The target is Antitoxin.

Target sequence: MKYSTQVKPISYLKSHAAEIVTTLTETREPMLITQNGEAKLVVQDVKSYEQQAQTLALLKILALGNHEIEQGRYRSADQVFDDLDKE

Starting minibinder sequence: SYLKEFFKALEKVAEKYGIDKKAVEKFKKLLKKLVKKIEPEFKEDLELALQALANKFRAALENGEDKKKVRRFIDFIFFFFAALYEIAKKNQ

Co-folded model of the target and the binder:
């Protein structure tokens, strides 16, 4: 696992805000912020954050559906579609 | 709304890749019902998942993705959400 390319102390966050926005937006690679030698924050661009949230949600939905599919028989999409008109 | 944006993306990819229009319309109807019936704890997850799928449709349109791959993916989406709808209906 490689995270060494964007590790900065918190003083860098305070003094280089505009550069950080540009770098994160261009690279889409998150930045770790350290304080007292410990990683405290992860900073990332909004679009990458949104994509991660969407991917996680997709995995949750897949897990929800897959669990029930494994538990029993299910019908083809065409059969379910045909029954929608009866509801 | 996110559902309208998803439907726009679906309709464009379905037209380009020759997906049956009747199946698309029935799937839209199913998905509208699913949004209403799914457990509250999964409503936001469903919204975000559909946004992710809409982005994949747009990417397929932009990149000129392989026809068989796109058709197989949409078939899976129809199958999967039909199954999910039946789960949500059963839990009412």
């Amino acid at each position: 696992m490689k995270y060494s390319t964007q590790v900065k102390p918190i003083s860098y966050l305070k003094s280089h805000a505009a550069e950080i926005v540009t770098t994160l937006t261009e690279t889409r690679e998150p930045m770790l912020i350290t304080q007292n030698g410990e990683a405290k924050l992860v900073v990332q661009d909004v679009k990458s954050y949104e994509q991660q949230a969407q991917t996680l949600a997709l995995l949750k939905i897949l897990a929800l559906g897959n669990h029930e599919i494994e538990q029993g028989r299910y019908r083809s999409a065409d059969q379910v579609f045909d029954d929608l008109d009866k509801e | 709304s996110y559902l309208k944006e998803f439907f726009k993306a679906l309709e464009k990819v379905a037209e380009k890749y020759g997906i049956d229009k009747k199946a698309v319309e029935k799937f839209k109807k199913l998905l509208k019902k699913l949004v209403k019936k799914i457990e509250p704890e999964f409503k936001e997850d469903l919204e975000l998942a559909l946004q992710a799928l809409a982005n994949k449709f747009r990417a397929a349109l932009e990149n000129g993705e392989d026809k068989k791959k796109v058709r197989r993916f949409i078939d899976f989406i129809f199958f999967f959400f039909a199954a999910l709808y039946e789960i949500a209906k059963k839990n009412q």

All structures and binding effects described here come from computational prediction, and none has been measured.

## Mutant 1

How does A23R+K29E, in the binder's second helix, compare with the starting design?

Prediction: It ranks better and becomes the current lead. Binder Ala23 only grazes target Phe81, whereas Arg23 reaches target Asp78 to form a salt bridge. Binder Glu29 still rests against target Leu84, but puts a like charge beside target Asp85, formerly paired with Lys29. Binder Lys26 switches its salt bridge from target Asp82 to Asp85. The new arginine pairing may outweigh the repulsion, though neither mutation is tested alone.

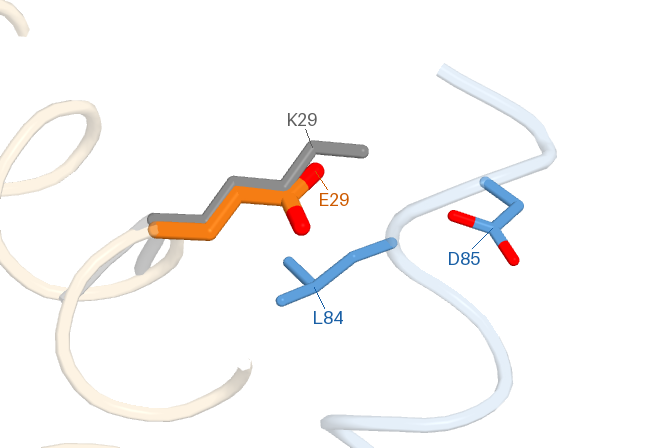
K29E beside target Leu84 and Asp85, with the old side chain in gray, the new one in orange and target residues in blue. Only one of the repeated predictions is pictured each time, with dashes for its possible hydrogen bonds; some don't hold up in repeat predictions, and the text doesn't count them.

## Mutant 2

What happens with K26Y+N55K, in the binder's second and third helices?

Prediction: The ranking is about the same, and the current lead stays. Binder Tyr26 keeps the contact with target Phe81, adds packing against Leu84 and Asp85, and trades the Asp85 salt bridge for a hydrogen bond. Binder Lys55 hydrogen-bonds to target Gln54 as Asn55 does, but binder Gln51 and Ala52 lose their packing there. Gains and losses may cancel.

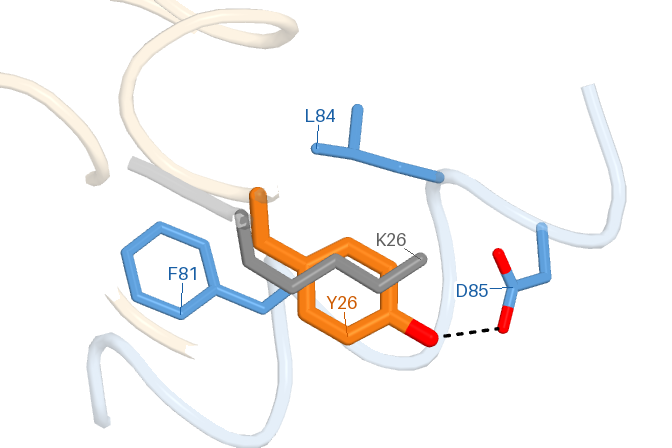
K26Y with target Phe81, Leu84 and Asp85.

## Mutant 3

Where does D45E+F81L, in the binder's third and fourth helices, place the design?

Prediction: It ranks worse than the current lead and is dropped. Like Asp45, binder Glu45 lies against target Ala57, Lys60 and Ile61 and forms a salt bridge with Lys60. Binder Phe81 brushes target Ile61, while Leu81 makes no lasting contact. Binder Leu48 gains a contact with target Ala53. These modest differences do not clearly explain the decline.

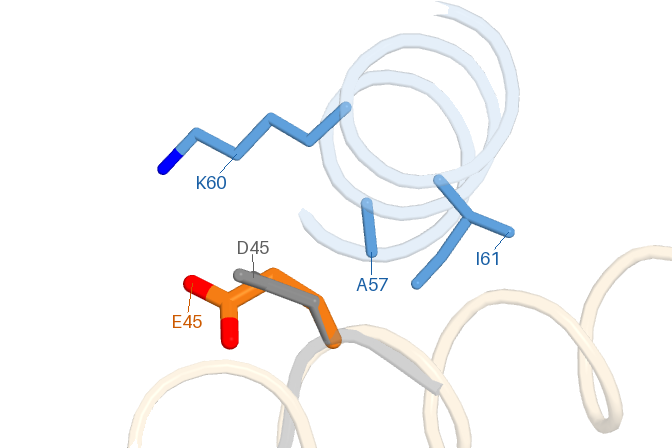
D45E with target Ala57, Lys60 and Ile61.

## Mutant 4

How does the binder fare with K26Y+D45K, which includes a charge reversal in its third helix?

Prediction: This pair ranks far worse and is discarded. No reliable bound arrangement emerges, so the new contacts are unknown. In the current lead, binder Lys26 pairs with target Asp85, and binder Asp45 with target Lys60. Since K26Y is tolerated in mutant 2, the likelier cause is D45K, which would set one positive charge against another.

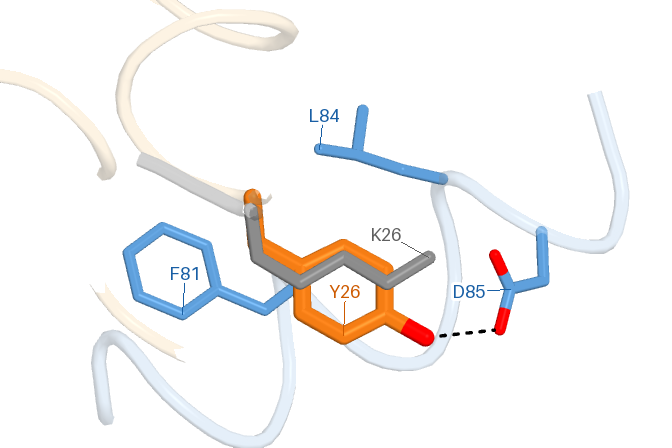
K26Y shown near target Phe81, Leu84 and Asp85.

## Mutant 5

What follows from F27V+A49F, which shrinks a side chain in the binder's second helix and enlarges one in its third?

Prediction: The result ranks far worse, leaving the current lead in place. The complex cannot be modelled with confidence. Before mutation, binder Phe27 meets target Phe81, and binder Ala49 sits against target Leu58 and Ile61. A phenyl ring may not fit where that methyl group lies, and valine offers less hydrophobic surface at position 27, so both could contribute.

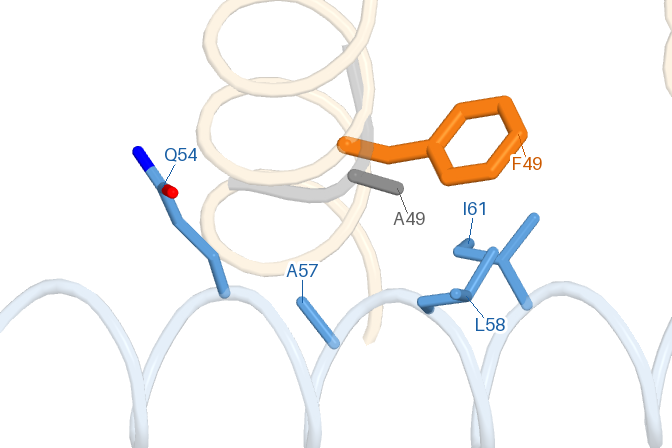
A49F with target Gln54, Ala57, Leu58 and Ile61.

## Mutant 6

Does E29R+A49P, in the binder's second and third helices, alter its standing?

Prediction: It ranks far worse and is not kept. The binder has no dependable placement on the target. Arginine should relieve the repulsion between binder Glu29 and target Asp85, so suspicion falls on binder Pro49. Proline lacks the backbone hydrogen-bond donor a helix needs and could distort the stretch facing target Leu58 and Ile61.

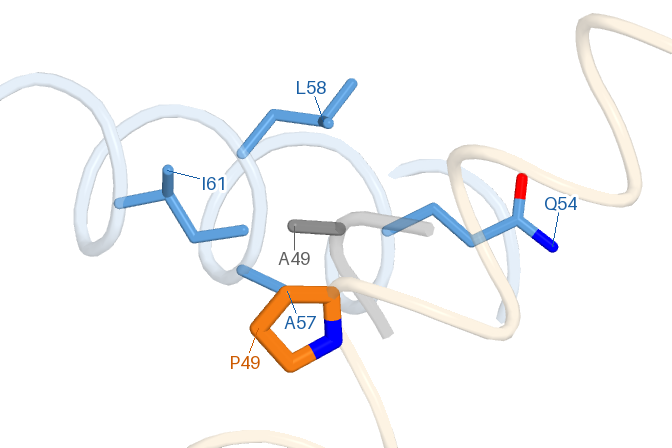
A49P with target Gln54, Ala57, Leu58 and Ile61.

## Mutant 7

What does K33V, in the binder's second helix, do on its own?

Prediction: Valine ranks worse, so lysine stays. Binder Lys33 donates a hydrogen bond to the backbone of target Leu84 and forms a salt bridge with target Glu87. Val33 makes no persistent contact, and packing is also lost between binder Glu29 and target Leu84 and between binder Gln51 and target Gln54. The target's acidic end appears to suit a long, positive side chain.

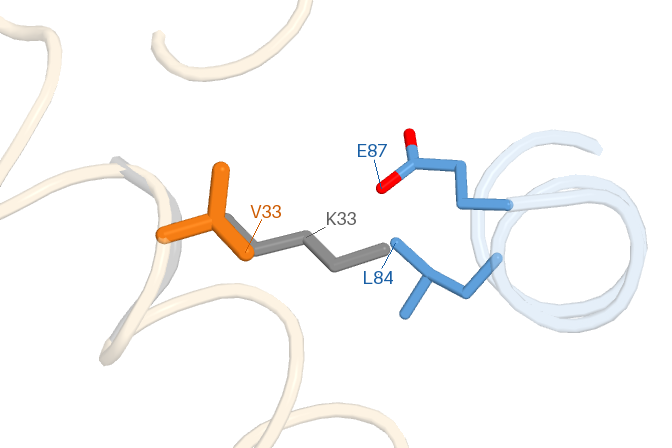
K33V with target Leu84 and Glu87.

## Mutant 8

How does F27Y+F76M, replacing phenylalanines in the binder's second and fourth helices, turn out?

Prediction: Against the current lead it ranks far worse, and it is set aside. Binder Tyr27 still meets target Phe81, but Met76 loses the contact Phe76 makes with target Leu62. Nearby packing shifts: despite some gains, binder Phe78 leaves target Phe81 and binder Phe80 leaves target Ile61. This rearrangement may be the cost, but it cannot be assigned to either mutation.

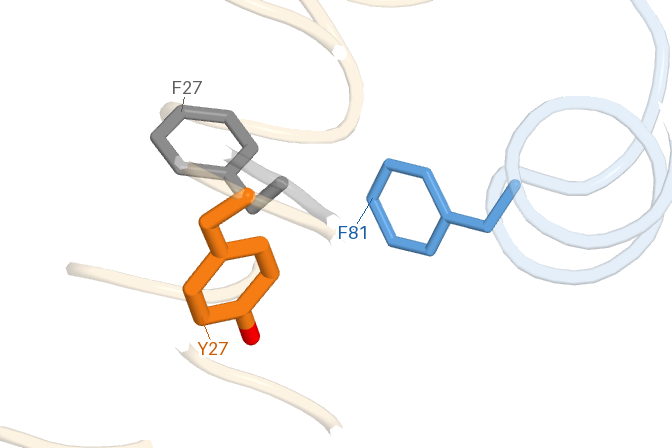
F27Y with target Phe81.

## Mutant 9

What comes of F80N, which exchanges a ring for a small amide in the binder's fourth helix?

Prediction: The mutant ranks better and takes over as the current lead. Binder Phe80 lies across target Ile61, Leu62, Gly65 and Ile69. Asn80 keeps the Leu62 and Gly65 contacts and adds a hydrogen bond to the Leu62 backbone. Binder Phe81 now settles against target Ile61, and binder Ala83 against target Glu68. The smaller side chain plausibly lets its neighbors approach while supplying a polar anchor.

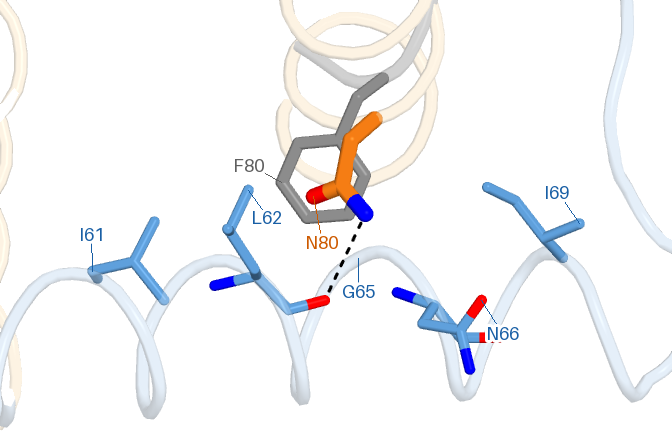
F80N with target Ile61, Leu62, Gly65, Asn66 and Ile69.

## Mutant 10

What is the effect of D45F+A82V, adding hydrophobic surface to the binder's third and fourth helices?

Prediction: The design ranks far worse, and neither mutation is retained. No convincing complex is predicted. Phenylalanine cannot reproduce the salt bridge from binder Asp45 to target Lys60, and branched valine may crowd the spot where binder Ala82 meets target Ala77 and Val80. Either could be responsible.

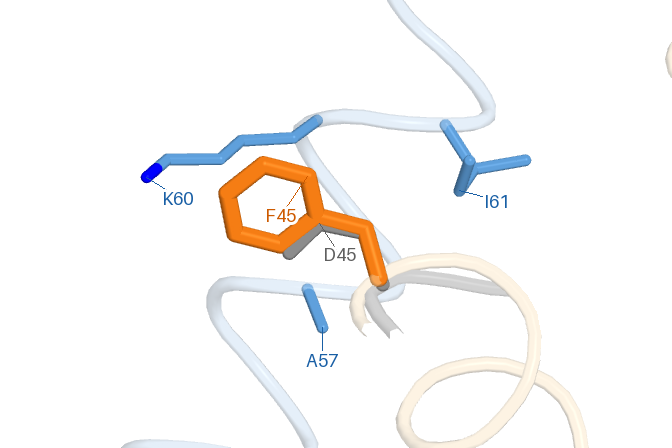
D45F with target Ala57, Lys60 and Ile61.

## Mutant 11

How does R23H+F76L, in the binder's second and fourth helices, compare?

Prediction: It ranks about level with the current lead, which is unchanged. Binder His23 replaces the salt bridge to target Asp78 with a hydrogen bond and adds contact with target Phe81, perhaps an even trade. Binder Leu76 loses touch with target Leu62. That loss is tolerated here, suggesting that it does not by itself explain mutant 8.

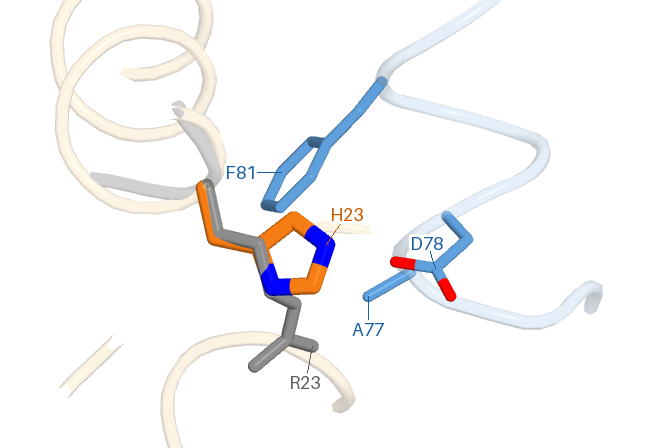
R23H with target Ala77, Asp78 and Phe81.

## Mutant 12

What happens when I87K+K90R is made near the end of the binder's fourth helix?

Prediction: This combination ranks better and is carried forward as the current lead. Binder Lys87 lies against target Glu68, as Ile87 does. Binder Arg90 gains a salt bridge to Glu68 while remaining, like Lys90, near the positive target Arg73. Elsewhere, binder Leu46 and Phe81 gain contacts with target Ile61 and Leu62, respectively, and some other packing is lost. Better charge matching around Glu68 is a plausible reason, though the mutations' shares are unknown.

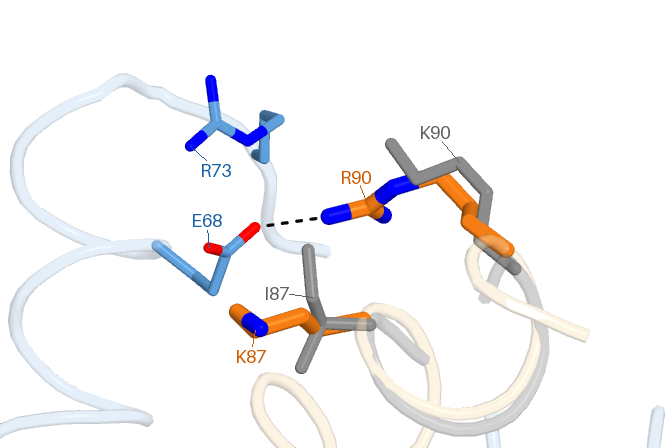
I87K+K90R with target Glu68 and Arg73.

## Mutant 13

Where does A49Y+K89R, in the binder's third and fourth helices, stand?

Prediction: It ranks far worse, so the current lead holds. Binder Tyr49 keeps alanine's contacts with target Leu58 and Ile61 and also reaches Leu62. However, binder Gln51 loses its hydrogen bond and packing with target Gln54, and binder Leu46 leaves target Ile61, suggesting that the ring displaces the helix. Binder Arg89 preserves the salt bridge to target Glu87 but approaches the like-charged target Arg75, a possible further penalty.

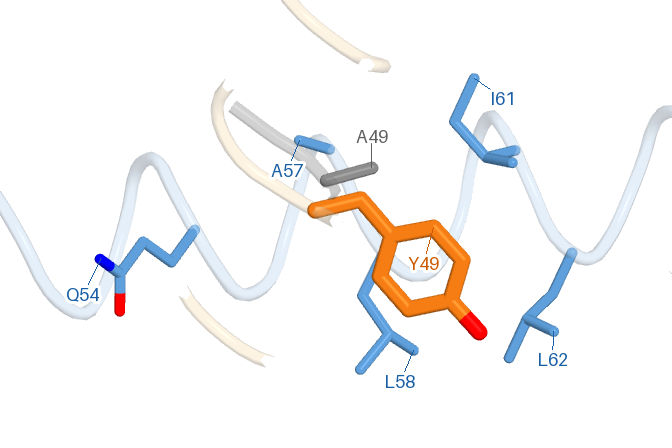
A49Y with target Gln54, Ala57, Leu58, Ile61 and Leu62.

## Mutant 14

How does the design respond to F27V+K33H, both in the binder's second helix?

Prediction: The pair ranks worse and is not adopted. Binder Val27 still touches target Phe81. His33 only skims target Leu84, giving up lysine's backbone hydrogen bond there and its salt bridge to target Glu87. This echoes mutant 7 and points to the loss of binder Lys33, although F27V may contribute.

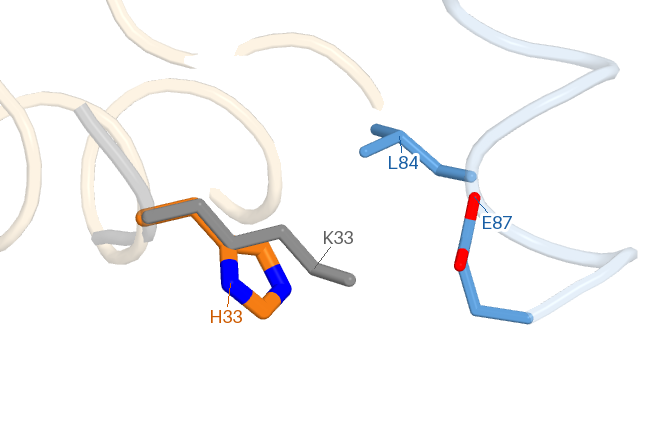
K33H with target Leu84 and Glu87.

## Mutant 15

What does G64D, in a binder loop, change?

Prediction: The two designs rank about equally, and the current lead keeps glycine. Neither Gly64 nor Asp64 of the binder has a stable contact with the target, which probably explains the indifference. Binder Leu30 regains contact with target Leu84 without evident benefit.

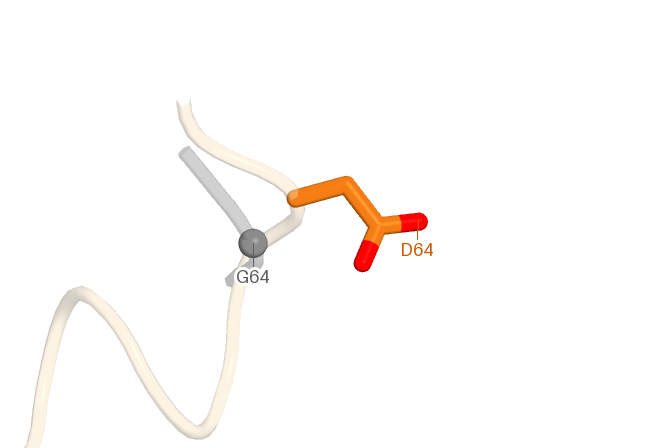
G64D, with no target residue near enough to be drawn.

## Mutant 16

How does A82S, adding a hydroxyl in the binder's fourth helix, perform?

Prediction: Its rank is essentially unchanged, so the current lead retains alanine. Binder Ser82 nestles against target Ala77 and Val80 just as Ala82 does. Serine seems small enough for the site, but gains no hydrogen bond to the target.

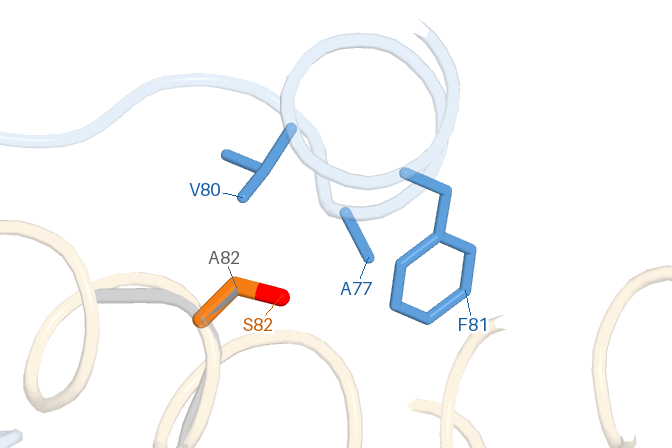
A82S with target Ala77, Val80 and Phe81.

## Mutant 17

What results from A49E+K87N, in the binder's third and fourth helices?

Prediction: It ranks far worse than the current lead and is dropped. Binder Glu49 touches target Leu58 but loses Ile61, while binder Leu48 and Gln51 disengage from target Gln54. Binder Asn87 stays against target Glu68, adding a hydrogen bond to it and contact with target Leu64, but lacks lysine's charge. A carboxylate on a hydrophobic patch is the likelier problem, though K87N may share the cost.

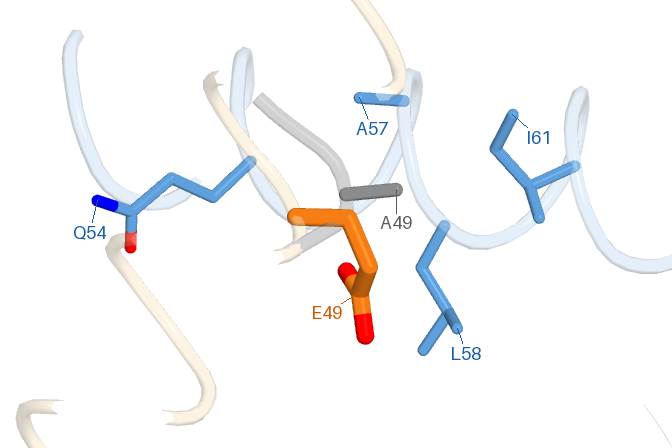
A49E with target Gln54, Ala57, Leu58 and Ile61.

## What the predictions favor

The best design overall is mutant 12, carrying A23R+K29E+F80N+I87K+K90R. It ranks far better than the start, and its interface is predicted with confidence.

Final sequence: SYLKEFFKALEKVAEKYGIDKKRVEKFKELLKKLVKKIEPEFKEDLELALQALANKFRAALENGEDKKKVRRFIDFIFFNFAALYEKAKRNQ

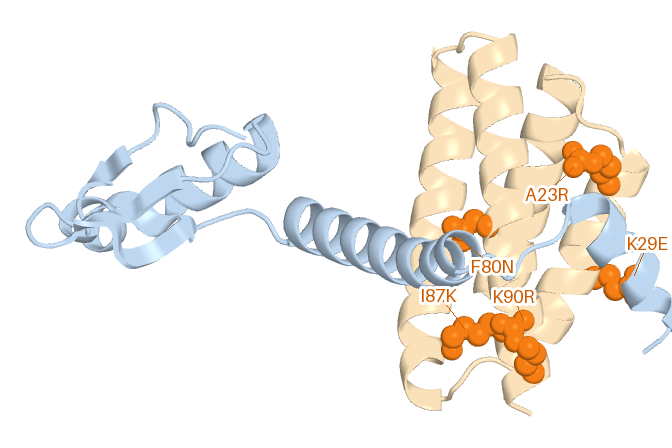
The whole final complex, with the target in pale blue, the binder in pale orange and side chains that differ from the start as orange spheres.

The predictions favor a closely fitted hydrophobic center. Binder Phe27, Leu30 and Phe78 gather around target Phe81, while binder Leu46, Ala49, Leu53, Phe76 and Phe81 cover target Leu58, Ile61 and Leu62. Several of these positions are never varied, so their roles rest on modelled contacts alone. Small side chains appear to suit the close approaches: alanine at binder position 49, alanine or serine at 82, and asparagine over phenylalanine at 80, where it hydrogen-bonds to the target backbone.

Around that center, the predictions favor complementary charges: binder Asp45 with target Lys60, binder Lys33 with target Glu87, and binder Lys87 and Arg90 near target Glu68. Binder position 23 can engage target Asp78 through arginine or, apparently, histidine.

For predicted binding, avoid replacing binder Lys33 with a shorter, neutral residue. Also avoid bulk, charge or proline at binder position 49, and be wary of replacing binder Asp45 or Phe27, even conservatively. Every mutant altering 49, 45 or 27 ranks worse or far worse, although each also carries a second mutation.